# Designing a minibinder for HypA

The target is the hydrogenase maturation factor HypA from a Planctomycetota bacterium.

Target sequence: MHELAIAEAVIEQVQRELNRAGQRGRVHRVELSIGRLSGVNCDSLRFAFDLLAPGTIVEGAALHINQPAATCVCSACGKRTAIEELVVACPACASEEISIEGGRDLLLQSVDVEGPCESSPPRKS

Starting binder: QSLLQLLLEALANSDIPFNDYFWNGLLYAYNLLKALGYSDKEIEEFKKAVRKKINKYRKIIKEYKKYFKFKAKVQ

Here is the predicted structure of the unmutated complex.
């Protein structure tokens, strides 16, 4: 169910960003960053987006999803290791003295808009 | 009677609880329709039926969105 809530949040955030920018065009591309440790299934999120987009400012927009990895930071050996799934120990030294950085965020990275001209160019005459 | 017709009839039932099992079933059905070679028009009919069903829960969905942290850059 959270993928539907995420998709709704994306659409609302896109609307807020366009309102802030005074942009009135149609969105043709939305780019998301969905961290690999976020617990979000991207196929499910794409389905949710396709379901909710009609009738909204993102209707017909392409959805692009990046999935950045997290970093395991080991305080025992000092290594920083990219991970795509949660770990309980450092992959290099097996120490349990680790911390996980990144890979959990949901980010609206970009919104590409094509739209009507805000006004016709002024006439000189 | 096609799989699509059976799914559309099942979705017309207003008593189906909208939970994770139902959502995962919808995703499975969507992927199955694609794997079986249903047309884009037929798949859109399925999506429209799903959309009608979830509209009842949009208020609840909007409340849950506040548990997700979004940061944005606009181009």
């Amino acid at each position: 169910m959270h993928e539907l809530a995420i998709a709704e949040a994306v659409i609302e955030q896109v609307q807020r960003e366009l309102n802030r920018a005074g942009q009135r065009g149609r969105v043709h591309r939305v780019e998301l960053s969905i961290g690999r440790l976020s617990g979000v299934n991207c196929d499910s999120l794409r389905f949710a987006f396709d379901l909710l987009a009609p009738g909204t400012i993102v209707e017909g927009a392409a959805l692009h999803i990046n999935q950045p990895a997290a970093t395991c930071v080991c305080s025992a050996c000092g290594k920083r290791t990219a991970i795509e799934e949660l770990v309980v120990a450092c992959p290099a030294c097996a120490s349990e003295e680790i911390s996980i950085e990144g890979g959990r965020d949901l980010l609206l990275q970009s919104v590409d808009v094509e739209g009507p001209c805000e006004s016709s160019p002024p006439r000189k005459s | 009677q096609s799989l699509l017709q059976l799914l559309l009839e099942a979705l017309a039932n207003s008593d189906i609880p909208f939970n994770d099992y139902f959502w995962n079933g919808l995703l499975y059905a969507y992927n199955l329709l694609k794997a079986l070679g249903y047309s884009d028009k037929e798949i859109e009919e399925f999506k429209k039926a799903v959309r009608k069903k979830i509209n009842k829960y949009r208020k609840i969905i909007k409340e849950y969105k506040k548990y997700f942290k979004f940061k944005a850059k606009v181009q």

All structures and binding outcomes here are computed predictions, not laboratory measurements.

## The binder's helices and terminal strand

What does R51A/K62R/K73R do to the starting binder? It is predicted to impair binding. Alanine at 51 cannot make arginine's hydrogen bonds to the backbone of target D50 and L51, and R62 loses the salt bridge to target E8. These losses seem to outweigh a new backbone hydrogen bond from R73 to target L108 and a salt bridge from binder K47 to target D50. The starting binder remains the template, the best design so far, from which each mutant is made.

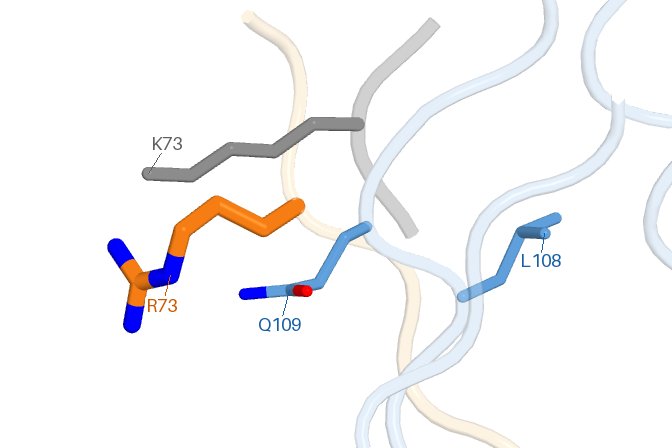
K73R beside target L108 and Q109, with the old side chain gray, the new one orange and target residues blue. These views use one predicted model apiece and draw its polar contacts as dashes; the text counts only contacts that most of the models share.

How does Y30M/R51L/A72L fare? It is predicted to destabilize the complex greatly. In the template, Y30 rests on target F47, R51 bonds to the target backbone, and A72 meets target E17 and L108. The mutant cannot be placed reliably, so no single mutation can be blamed.

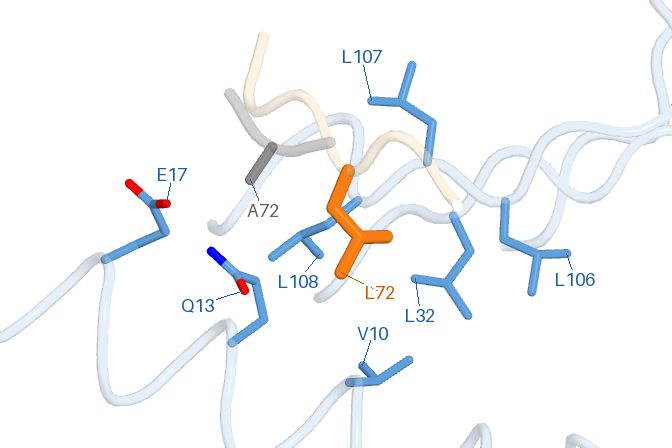
A72L, laid onto the template's pose, near target V10, Q13, E17 and L108.

What happens with W23Q/K69W? Predicted binding is far weaker, with no dependable arrangement of the complex. Binder W23 lies among target L4, F47, A48 and L51 and hydrogen-bonds to S44, whereas binder K69 only grazes target L106. Putting polar glutamine into that hydrophobic patch is the likelier cause.

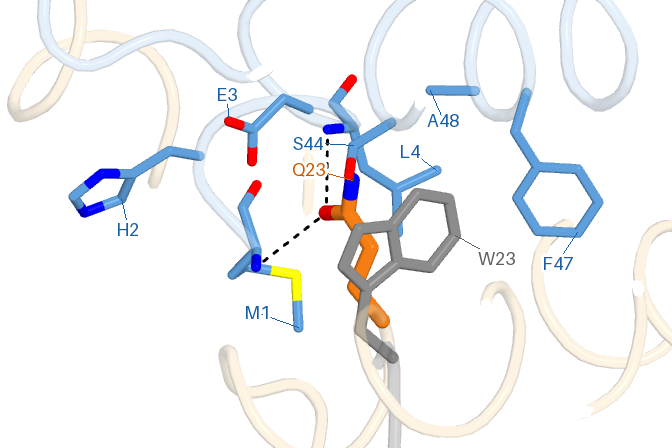
W23Q among target L4, S44, F47 and A48.

## Around target A5, I6 and L106

Does F68Y/K71Q make a difference? Predicted binding is essentially unchanged, and the template stays. Tyrosine keeps the ring's contacts with target A5, I6 and L106 and adds a hydrogen bond to H2. Binder Q71 retains the backbone bond to target L108, which needs no particular side chain, and adds one to L106. The extra bonds bring no evident gain.

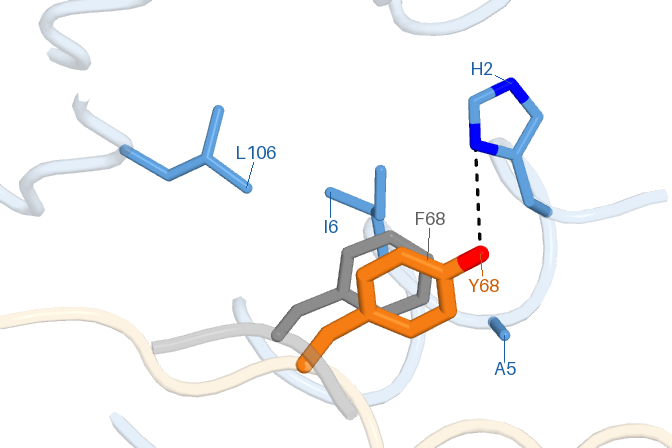
F68Y beside target H2, A5, I6 and L106.

What about N19A/D20N/F68L/K73E? This mutant is predicted to bind more weakly. Binder L68 keeps target A5 and I6 but loses L106, and N20 gives up the hydrogen bond to the backbone of target M1. Binder A19 merely brushes that methionine, while E73 gains a backbone bond to target L108. Either loss could contribute.

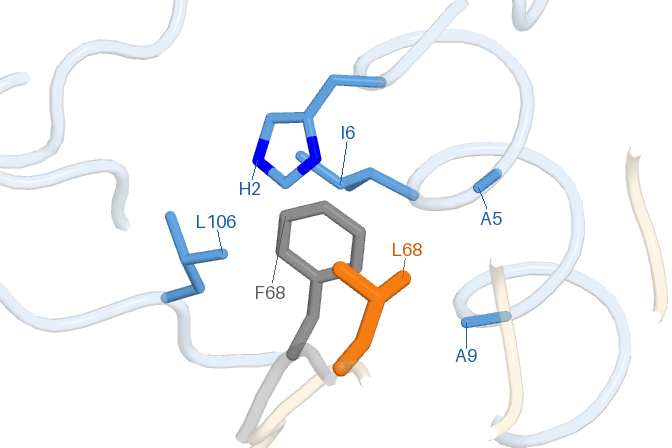
F68L near target A5, I6 and L106.

How does the complex respond to F18M/F46Y/F68M? The mutations are predicted to destabilize it. In the binder's loop, M18 keeps target M1 but loses L4. Binder M68 touches target I6 and A9, leaving A5 and L106. Closer contact between binder Y46 and target F47 apparently does not compensate.

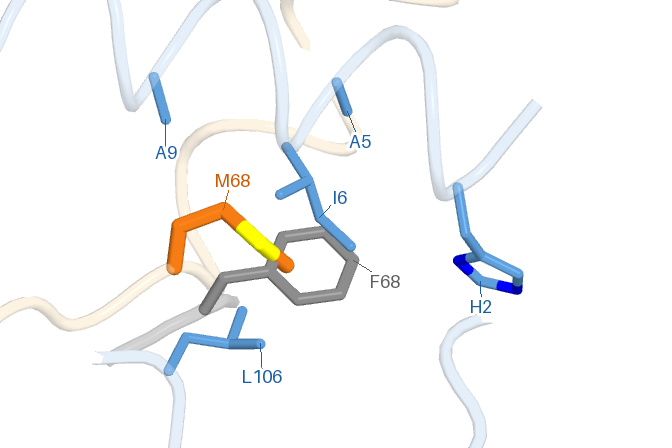
F68M with target A5, I6, A9 and L106.

What follows from F18W/R58D/A72K/V74T? The set is predicted to impair binding. R58D removes the salt bridge to target E8, W18 loses target L4, and T74 leaves target E17. Binder K72 pairs with E17 but also sits near target R20, where repulsion between positive charges may offset the gain.

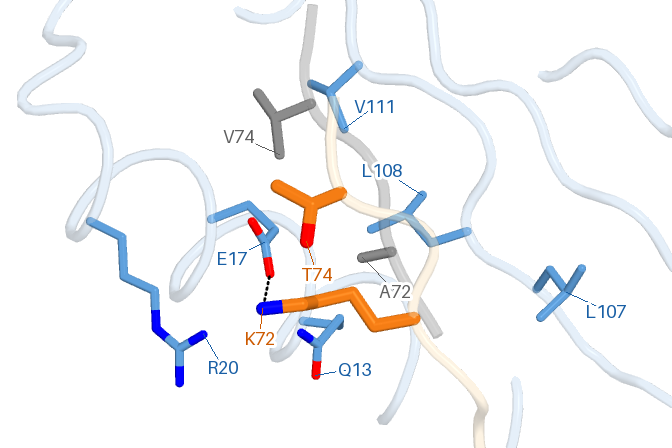
A72K/V74T near target Q13, E17, R20 and L108.

How does Y30W/R51I/F68W/K71L compare with the template? It is predicted to bind far more weakly, and its placement is uncertain. Isoleucine cannot supply R51's side-chain hydrogen bonds, and the tryptophans may crowd the surfaces at target F47 and at A5 and I6. Both explanations are inferred from the template's contacts.

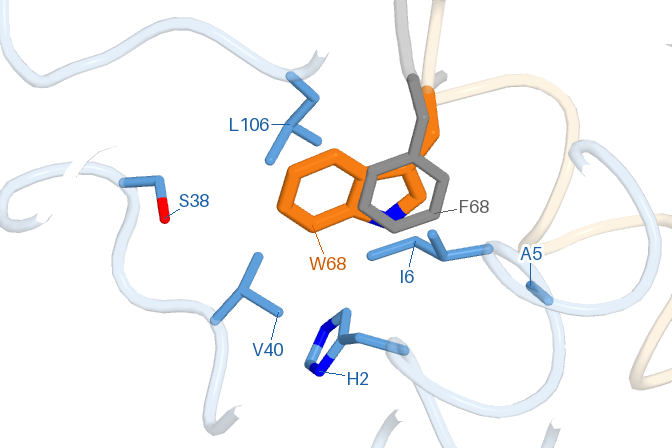
F68W near target H2, A5, I6 and L106.

What is the effect of D20Y/F68I? Predicted binding weakens. Binder Y20 loses the hydrogen bond to target M1, and I68 holds target A5 and I6 without reaching L106. New bonds from binder K71 to target D105 and L106 do not rescue it. Leucine, methionine and isoleucine at 68 all lose L106, suggesting that a six-membered ring fits better, although none is tested alone.

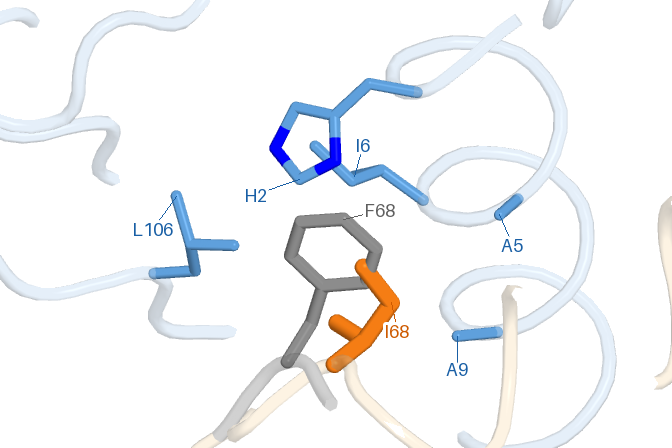
F68I beside target A5, I6 and L106.

## The strand pairing and the adjoining helix

What does Y64F/K73R change? The predicted stability of the complex stays about the same, so the template is kept. Binder position 64 goes from skimming target A5 to resting on M1, and R73 turns a loose approach into a backbone bond with target L108. Since K73R is tolerated here, R51A or K62R probably explains the first mutant's decline.

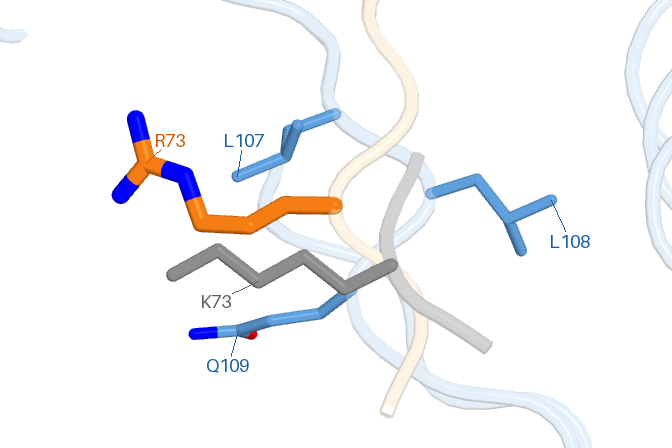
K73R alongside target L107, L108 and Q109.

Where does D20N/Y30W/F70Y/K73E lead? It is predicted to impair binding severely. Template F70 nestles among target I6, A9, V10, L106 and L107, where burying a hydroxyl could be costly. The mutations also alter the binder residues that meet target M1 and F47, and without a trustworthy structure the cause stays open.

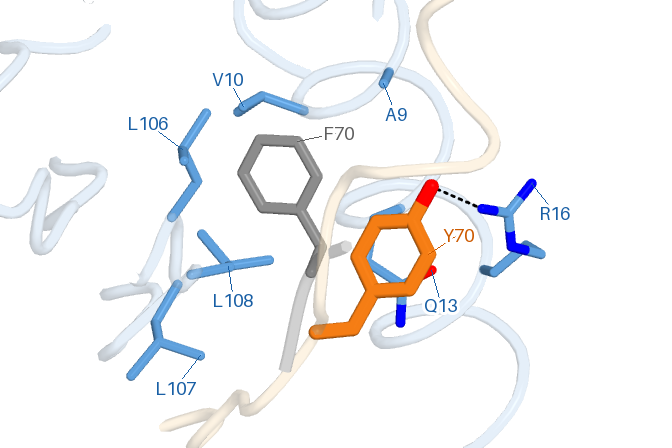
F70Y among target A9, V10, L106 and L107.

And I54Y/F68I/A72R? It is predicted to destabilize the complex sharply, leaving no reliable contacts to inspect. Binder I54 lies against target L4, and A72 against target E17 and L108. Larger side chains may fit poorly there, compounding the loss of the ring at 68.

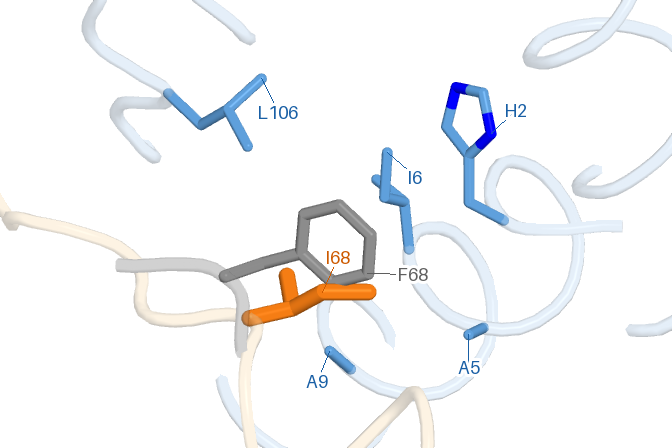
F68I near target H2, A5, I6, A9 and L106.

## The surfaces around target F47 and V10

What comes of W23F/L27F/K65A? It is predicted to improve binding and becomes the template. Binder F23 lacks tryptophan's hydrogen bond to target S44 but keeps L4, F47 and A48. Binder F27 retains target S44 and F47 and extends to D43. Binder A65 stays against target E8 and A9, giving up the salt bridge to E12, while binder K47 gains one to target D50. The phenyl rings may cover the F47 patch better, but their share cannot be separated from that of K65A.

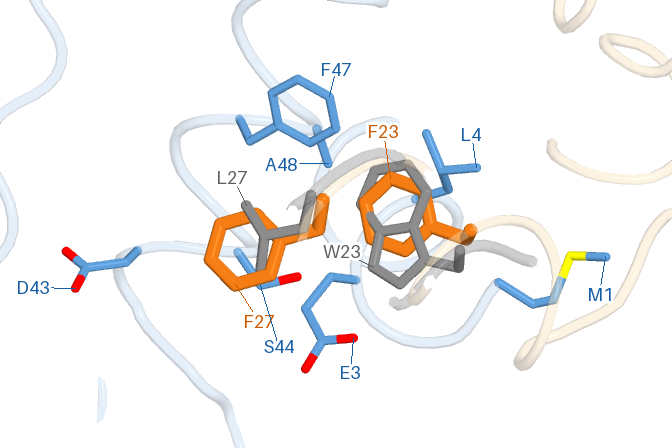
W23F/L27F with target L4, D43, S44, F47 and A48.

How does D15K/L26I/I60L/A72L affect this template? The mutant is predicted to bind more tightly, and all its mutations carry forward. Where A72 makes only glancing contact, leucine reaches target A9, V10, Q13, L106 and L107. Binder I26 settles against target F47, while positions 15 and 60 make no lasting contact. Added hydrophobic burial plausibly outweighs binder D20's lost bond to target M1. A72L also belongs to the second mutant, whose result now points toward Y30M or R51L, though the template differs.

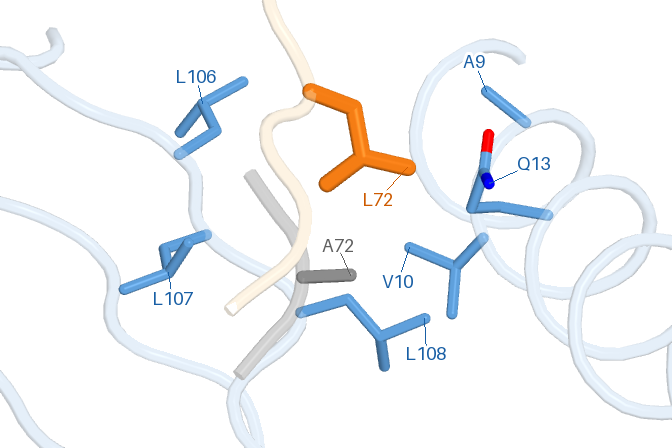
A72L near target A9, V10, Q13, L106 and L107, with the old binder laid onto the new pose.

## The target's N-terminal helix and neighboring patch

What does F18I/K62P/Y64M do? It is predicted to impair binding greatly. Proline removes binder K62's salt bridges to target E8 and E12 and, lacking a backbone NH, may distort the binder's third helix. Binder positions 18 and 64 both leave target M1, with I18 scarcely reaching target L4 and M64 shifting to target A5.

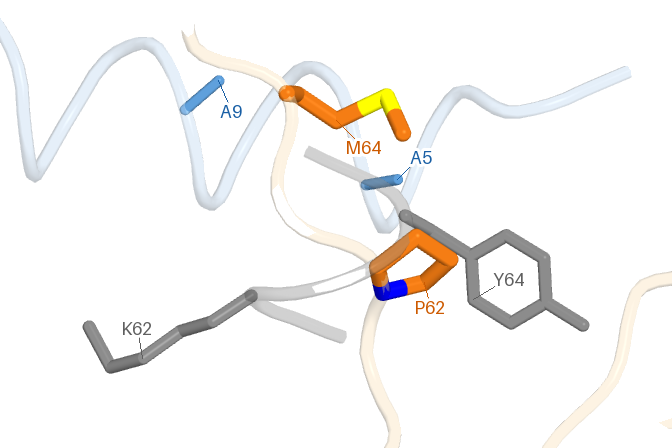
K62P/Y64M near target A5 and A9, with the old binder laid onto the new pose.

How does F18M/K53L turn out? The pair is predicted to stabilize the complex and enters the template. Binder position 18 moves from target M1 to L4, and binder D20 gains contact with target H2. Position 53 has no steady target contact before or after. F18M also occurs in an earlier, less favorable mutant, where it misses L4, so context may matter; the contacts do not clearly explain the gain.

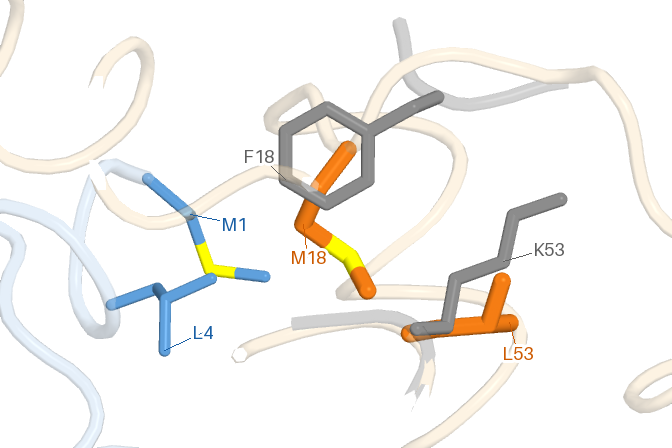
F18M/K53L with target M1 and L4.

What results from F23D/Y30M/R51Y/L72M? Binding is predicted to be far weaker, with no well-defined complex. Aspartate brings a charge to the site where binder F23 meets target L4, F47, A48 and L51, a likely penalty. The mutant also replaces R51, which bonds to target D50 and L51, and alters the nonpolar contacts at binder positions 30 and 72.

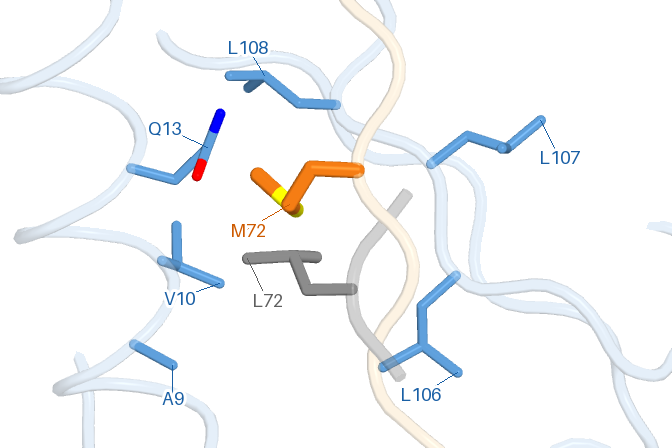
L72M among target A9, V10, Q13, L106 and L107.

## The whole interface

The best design carries D15K/F18M/W23F/L26I/L27F/K53L/I60L/K65A/A72L and is predicted to bind far more tightly than the starting binder.

Final sequence: QSLLQLLLEALANSKIPMNDYFFNGIFYAYNLLKALGYSDKEIEEFKKAVRKLINKYRKLIKEYAKYFKFKLKVQ

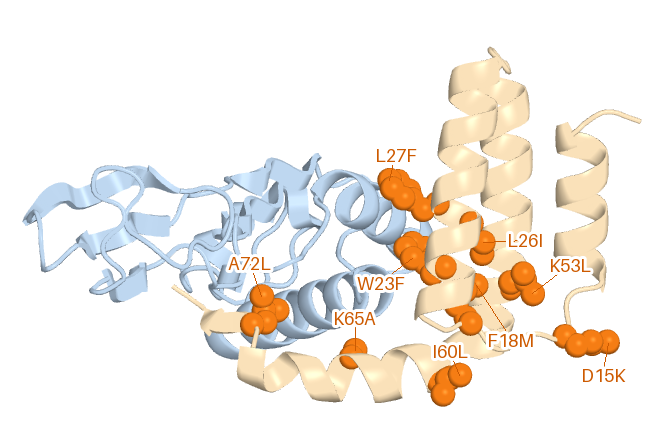
The final complex, with the target pale blue, the binder pale orange and side chains that differ from the start as orange spheres.

The predictions favor hydrophobic cover for target L4, F47 and L51, supplied by phenylalanines at binder positions 23 and 27, supported by M18, I26, Y30, V50 and I54. Along the target's first helix and nearby strand, they favor phenylalanine or tyrosine at binder 68, leucine at 72, and a terminal segment whose backbone pairs with target L106 and L108. Positive side chains suit the acidic sites: binder K47 and R51 for target D50, and binder R58 and K62 for target E8, with K62 also reaching E12. Alanine suffices at 65.

The predictions disfavor polar or charged residues at binder 23, nonaromatic residues at 68, a charge reversal at 58 and proline at 62. Every mutant that replaces Y30 or R51 also fares worse. Because the mutations all come in groups, each of these preferences remains an inference.